Researcher: The target is FAD assembly factor SdhE, from Pseudomonadota: MANFDESLEIARKRLLFRSWHRGTREMDLLLGRFAERNLQTFSRRQVELYEAMLEHSDSDLYDWMGGREEPPTVLDHDVMKLLINFKFIA

The starting minibinder is: SFEDENGLEYTDEEVKEVSEESAKLAEKLGIEDPELREELFRALLKFSKILKRTFGPSLSEEIYEQSMEEAAELYSPDAKEKAKEQQ

Modeller: All structures and binding outcomes here are computed predictions, with nothing measured in an assay.

Researcher: Binder T54, in helix 2, rests against target L16 and E36. Suppose T54V is introduced. What happens to binding?

Modeller: It likely weakens sharply, with no reliable pose. Valine is similar in size but lacks the hydroxyl, which may matter in these particular surroundings.

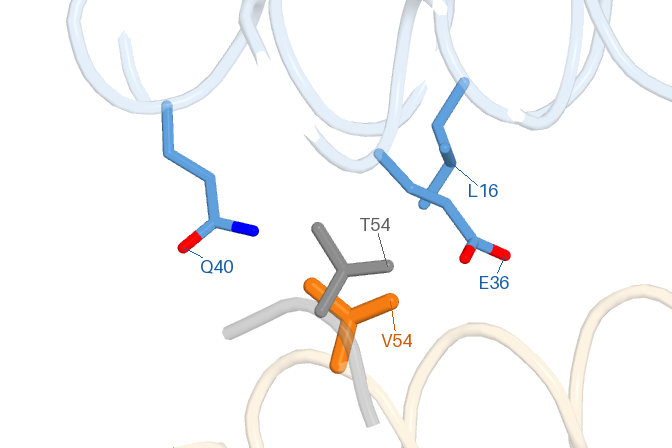
T54V near target L16, E36 and Q40, with the old side chain gray, the new one orange and target residues blue. Each close-up shows one of several predicted models, with close polar atoms joined by dashes; only those that persist from model to model count as bonds in the text.

Researcher: Take F47L, T54A and S67T. F47 lies against target K13, L16 and F17, T54 against L16 and E36, and S67, in helix 3, against K13. Would one anticipate weaker binding than the starting design, our reference?

Modeller: Yes, far weaker binding is anticipated, and the placement is uncertain. Two contacting side chains shrink, but no single change can be blamed.

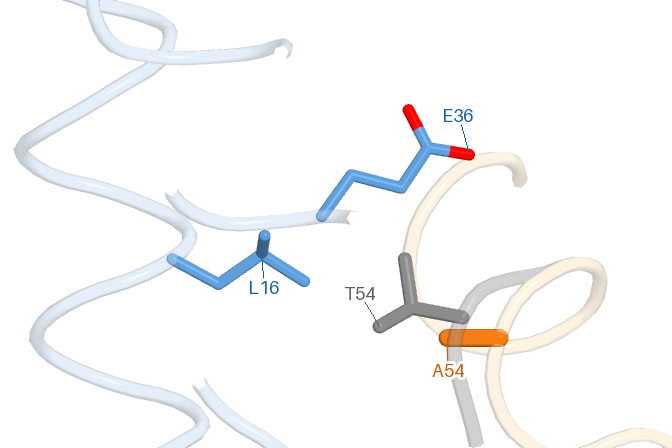
T54A overlaid on the earlier pose, beside target L16 and E36.

Researcher: Loop residue N6 grazes target R25, D28 and L29, F55 meets K13, L16 and Q40, and I63 meets I10 and K13. Do N6L, F55Q and I63T together weaken or strengthen the grip?

Modeller: They are predicted to weaken it greatly, leaving no dependable pose. The contacts do not reveal which change matters.

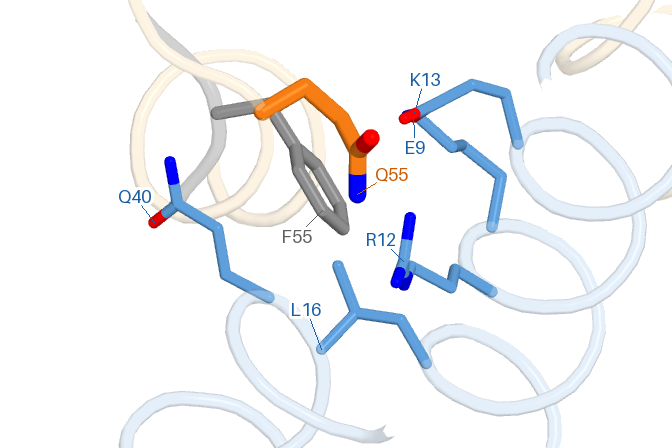
F55Q overlaid on the earlier pose, near target K13, L16 and Q40.

Researcher: Suppose we combine A43V, T54V and Q66E. A43 touches target F17 and makes a backbone hydrogen bond with H21, T54 touches L16 and E36, and Q66 touches I10.

Modeller: Binding probably falls steeply, without a settled pose. T54V alone already does that in this reference, so we learn little about the other two.

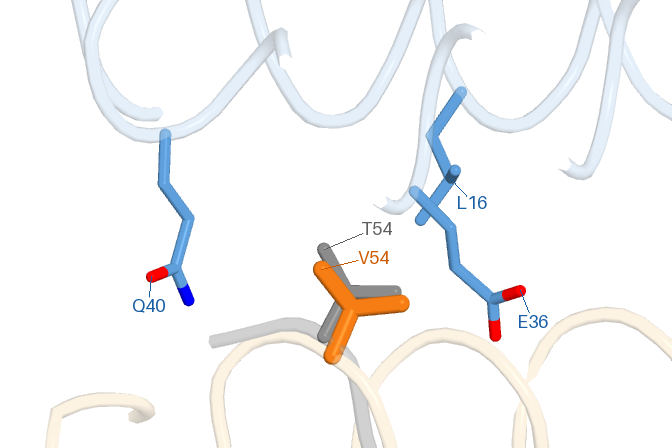
T54V with target L16, E36 and Q40.

Researcher: K46 lies against target W20 and H21, hydrogen-bonds to the W20 backbone and forms a salt bridge with D28. I50 contacts L16 and W20, while E70 skims I10 and R14. Should K46Y, I50L and E70N bind less well?

Modeller: Yes, much less well in the prediction, with no trustworthy pose. Losing the lysine's charge is one plausible cause among three changes.

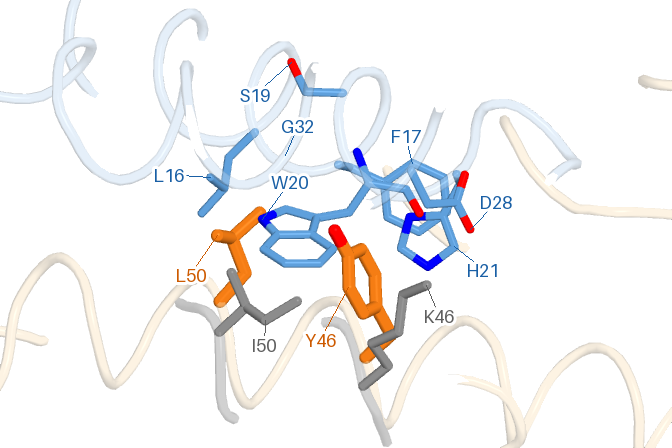
K46Y and I50L overlaid on the earlier pose, near target L16, W20, H21 and D28.

Researcher: What does K46I alone, replacing that same lysine, do to the grip?

Modeller: It weakens the predicted grip drastically, and the pose is again unresolved. Isoleucine can neither pair with target D28 nor donate a side-chain hydrogen bond, so lysine's charged tip probably anchors this spot.

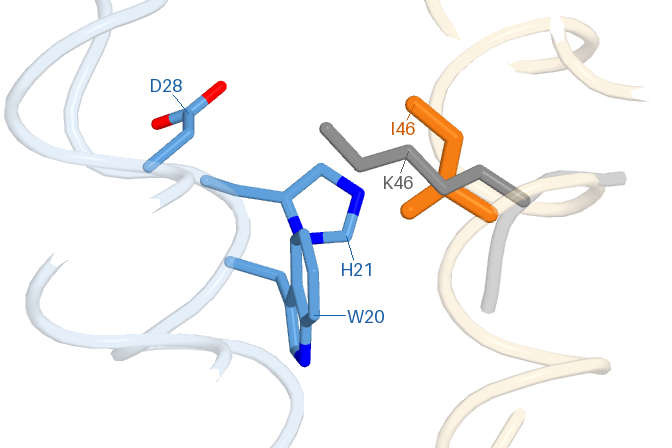
K46I overlaid on the earlier pose, beside target W20, H21 and D28.

Researcher: Suppose N6Y replaces the loop asparagine that only brushes target R25, D28 and L29.

Modeller: Binding likely improves. Y6 packs against all three and hydrogen-bonds to D28. Its ring presumably fills space that asparagine leaves open, while still offering a polar group. This variant becomes the reference.

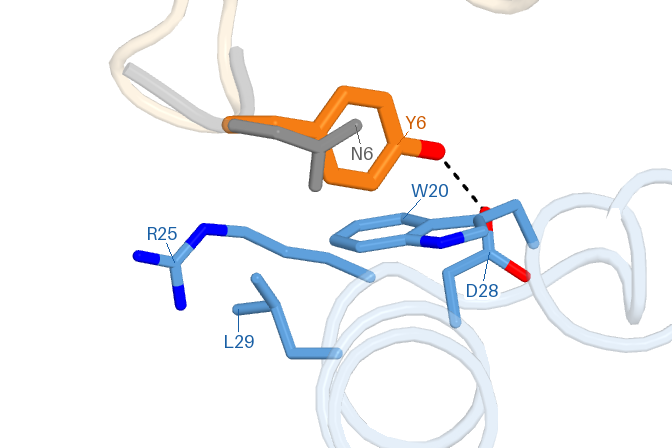
N6Y with target W20, R25, D28 and L29.

Researcher: R53 forms a salt bridge with target E36. Would one anticipate weaker binding from R53D?

Modeller: Yes, weaker binding is anticipated. D53 keeps no stable contact with the target, probably because it is short and shares the negative charge of E36.

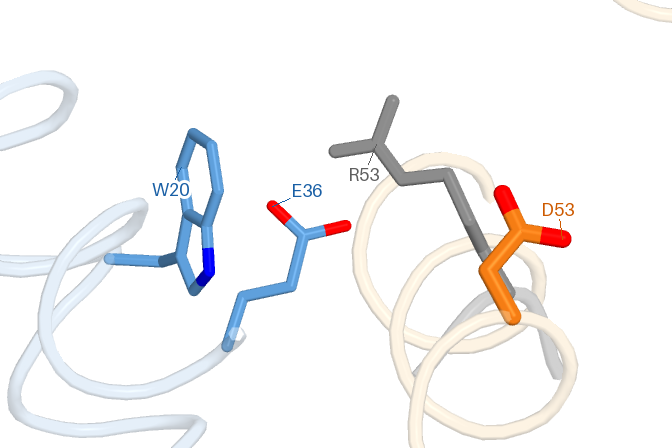
R53D with target W20 and E36.

Researcher: F47 spans target K13, L16 and F17. Does F47Q loosen or tighten the grip?

Modeller: It loosens it, by prediction. Q47 touches only F17, and a flexible amide may support that patch less well than a ring. The N6Y design remains the reference.

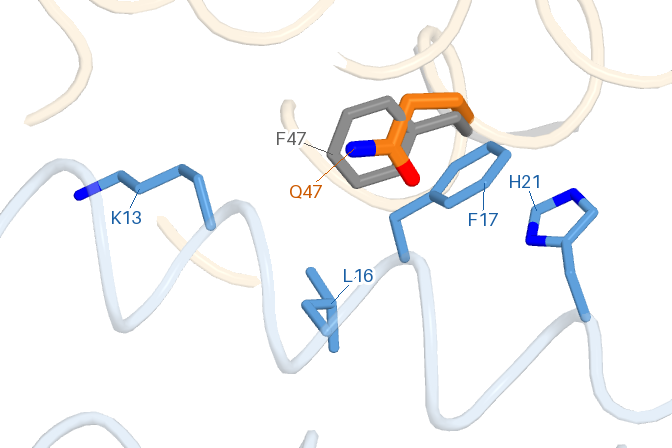
F47Q with target K13, L16, F17 and H21.

Researcher: Suppose A43M, F47L, F55L and Q66E come together. A43 contacts target F17, the two phenylalanines share K13 and L16 and reach F17 and Q40 respectively, and Q66 contacts I10.

Modeller: Binding probably weakens severely, and no convincing pose emerges. Methionine might crowd F17, but four simultaneous changes leave the cause open.

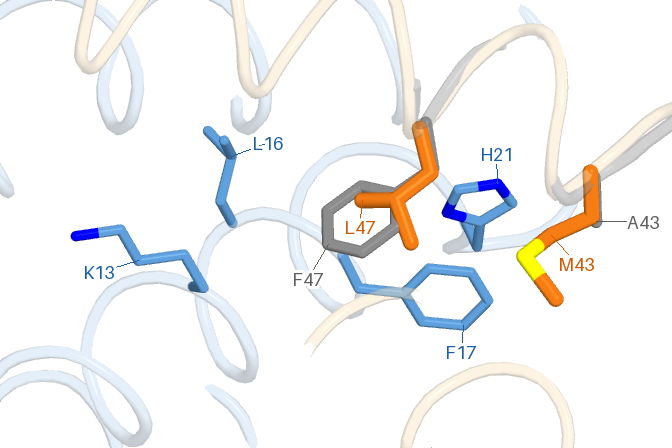
F47L and A43M overlaid on the earlier pose, near target K13, L16, F17 and H21.

Researcher: L51 rests on target K13. Would L51R be expected to fall short of the reference?

Modeller: Yes, by a wide predicted margin, with no clear pose. Leucine can lie along lysine's hydrocarbon stem, whereas arginine brings bulk and a positive charge that probably repels K13.

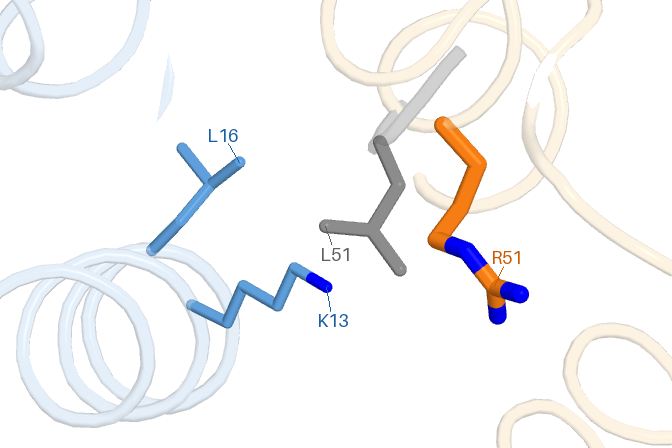
L51R with target K13 and L16.

Researcher: Consider F47H, F55D and I63V. F47 covers target K13, L16 and F17, F55 covers K13, L16 and Q40, and I63 covers I10 and K13. Is the grip weaker or stronger?

Modeller: It is predicted to be much stronger, making this the new reference. H47 touches only F17, V63 retains I10 and K13, and D55 forms a salt bridge with K13 despite lying near negative E9. That bridge may explain the gain, though no change is isolated. Since H47 gives up the same contacts as Q47, broad coverage there seems dispensable in this combination.

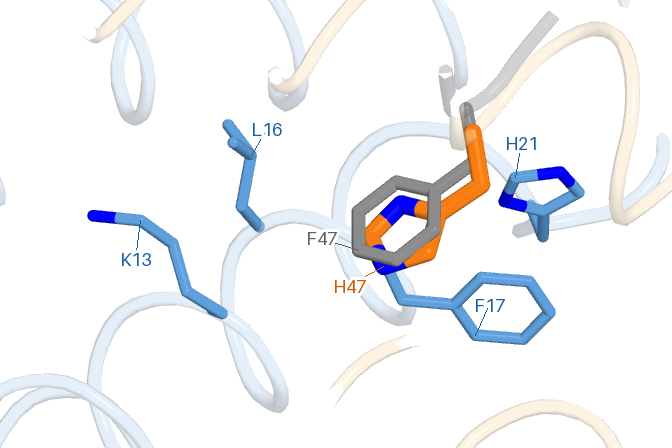
F47H with target K13, L16, F17 and H21.

Researcher: Suppose we introduce Y6D, L51Y, R53H and D55H. Y6 engages target R25, D28 and L29, L51 touches K13, and R53 and D55 pair with E36 and K13 respectively.

Modeller: Binding likely drops sharply, with no credible pose. The variant removes the tyrosine and both salt-bridging side chains, and may put a negative charge near target D28. Any of these could contribute.

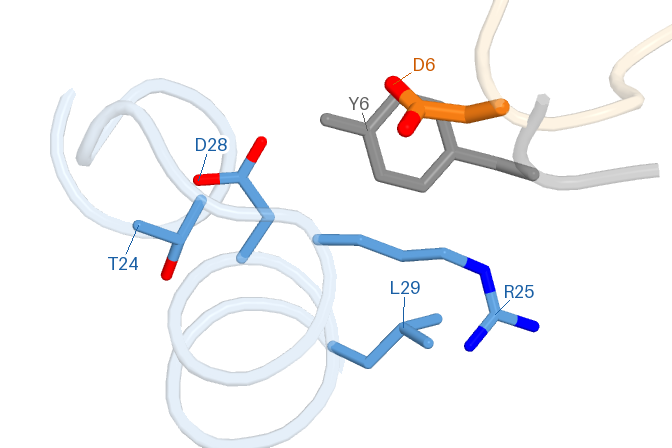
Y6D overlaid on the earlier pose, near target R25, D28 and L29.

Researcher: Take T54V, E65L, E70D and Y75F. In this reference, T54 touches target L16 and hydrogen-bonds to E36, E65 has no lasting contact, E70 pairs with R14, and Y75 lies on F17. Would one anticipate weaker binding?

Modeller: No, one would anticipate better binding, and all four carry forward. V54 packs against target E36 and Q40, and V63 gains E9. Yet L65 stays off the target, D70 trades the salt bridge for a place near negative E6, and F75 scarcely reaches F17. These contacts do not explain the gain. T54V fares very poorly in the starting design, so its effect apparently depends on the surrounding sequence, perhaps including its neighbour D55.

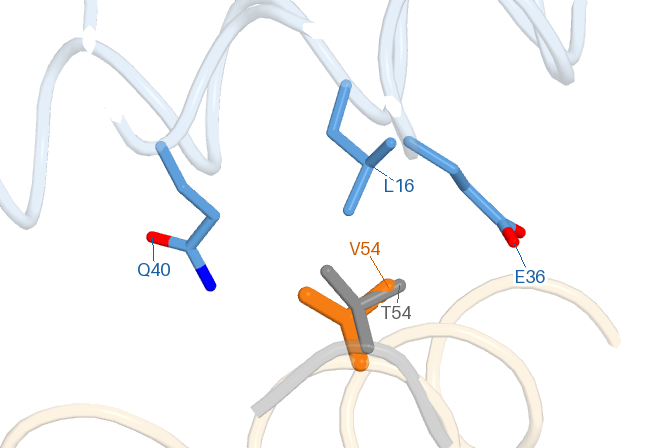
T54V beside target L16, E36 and Q40.

Researcher: A23, in helix 1, has no persistent target contact. Does A23G weaken or strengthen the grip?

Modeller: Neither, the predicted grip is essentially unchanged. G23 also stays off the target, which probably explains it. The reference keeps alanine.

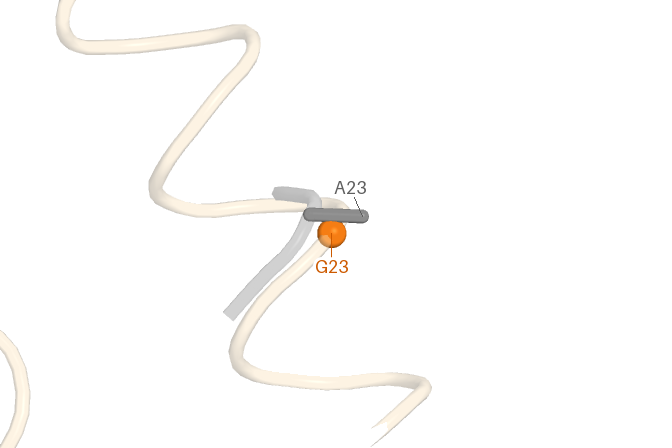
A23G, with no target residue close enough to draw.

Researcher: Suppose K46T, H47D and S67W are introduced. K46 holds target W20, H21 and D28, H47 touches F17, and S67 just brushes I10 and K13.

Modeller: Binding probably weakens greatly, with no reliable pose. That fits the other replacements of K46, although a charge beside target F17 or a bulky tryptophan could also hurt.

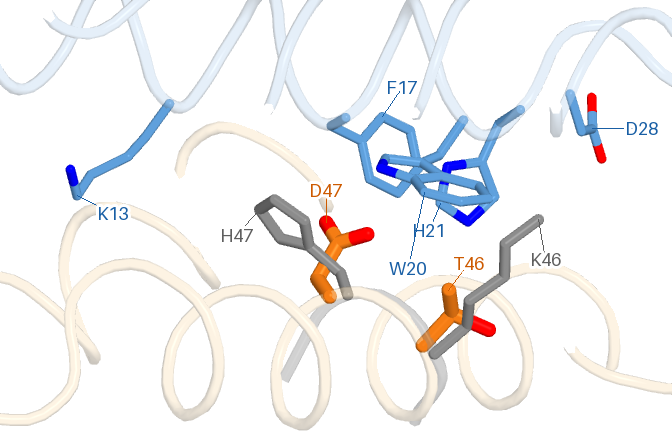
K46T and H47D overlaid on the earlier pose, near target F17, W20, H21 and D28.

Researcher: Which design comes out best overall?

Modeller: The one carrying N6Y, F47H, T54V, F55D, I63V, E65L, E70D and Y75F. It is predicted to bind far better than the start, with a confidently modelled interface: SFEDEYGLEYTDEEVKEVSEESAKLAEKLGIEDPELREELFRALLKHSKILKRVDGPSLSEEVYLQSMEDAAELFSPDAKEKAKEQQ

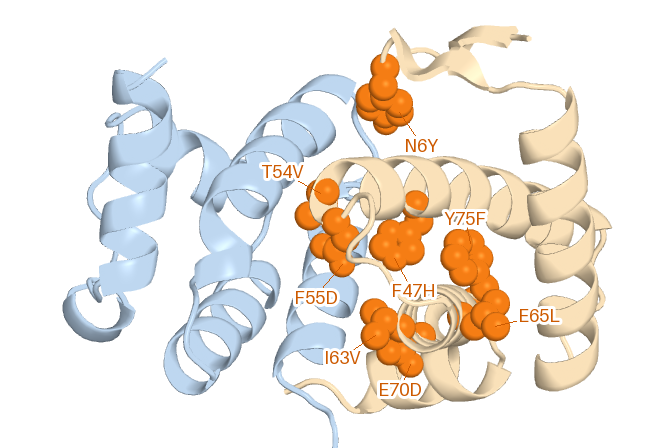
The final complex, with the target pale blue, the binder pale orange and side chains that differ from the start as orange spheres.

Researcher: What does this target want from a binder?

Modeller: The predictions favor nonpolar packing bordered by matched charges. Single changes support lysine at binder position 46 for target W20 and D28, arginine at 53 for E36, leucine at 51 against K13, and tyrosine at 6 across R25, D28 and L29.

Less directly, they favor a ring at 47 against target F17, aspartate at 55 for K13, and valine at 63 by I10. Binder A43, A71 and L74 surround F17, and I50 covers L16 and W20, though none is varied alone. Valine at 54 is favored only alongside the later changes.

The predictions argue against removing the charge at 46, reversing it at 53, placing glutamine alone at 47, or putting a positive side chain at 51 beside target K13.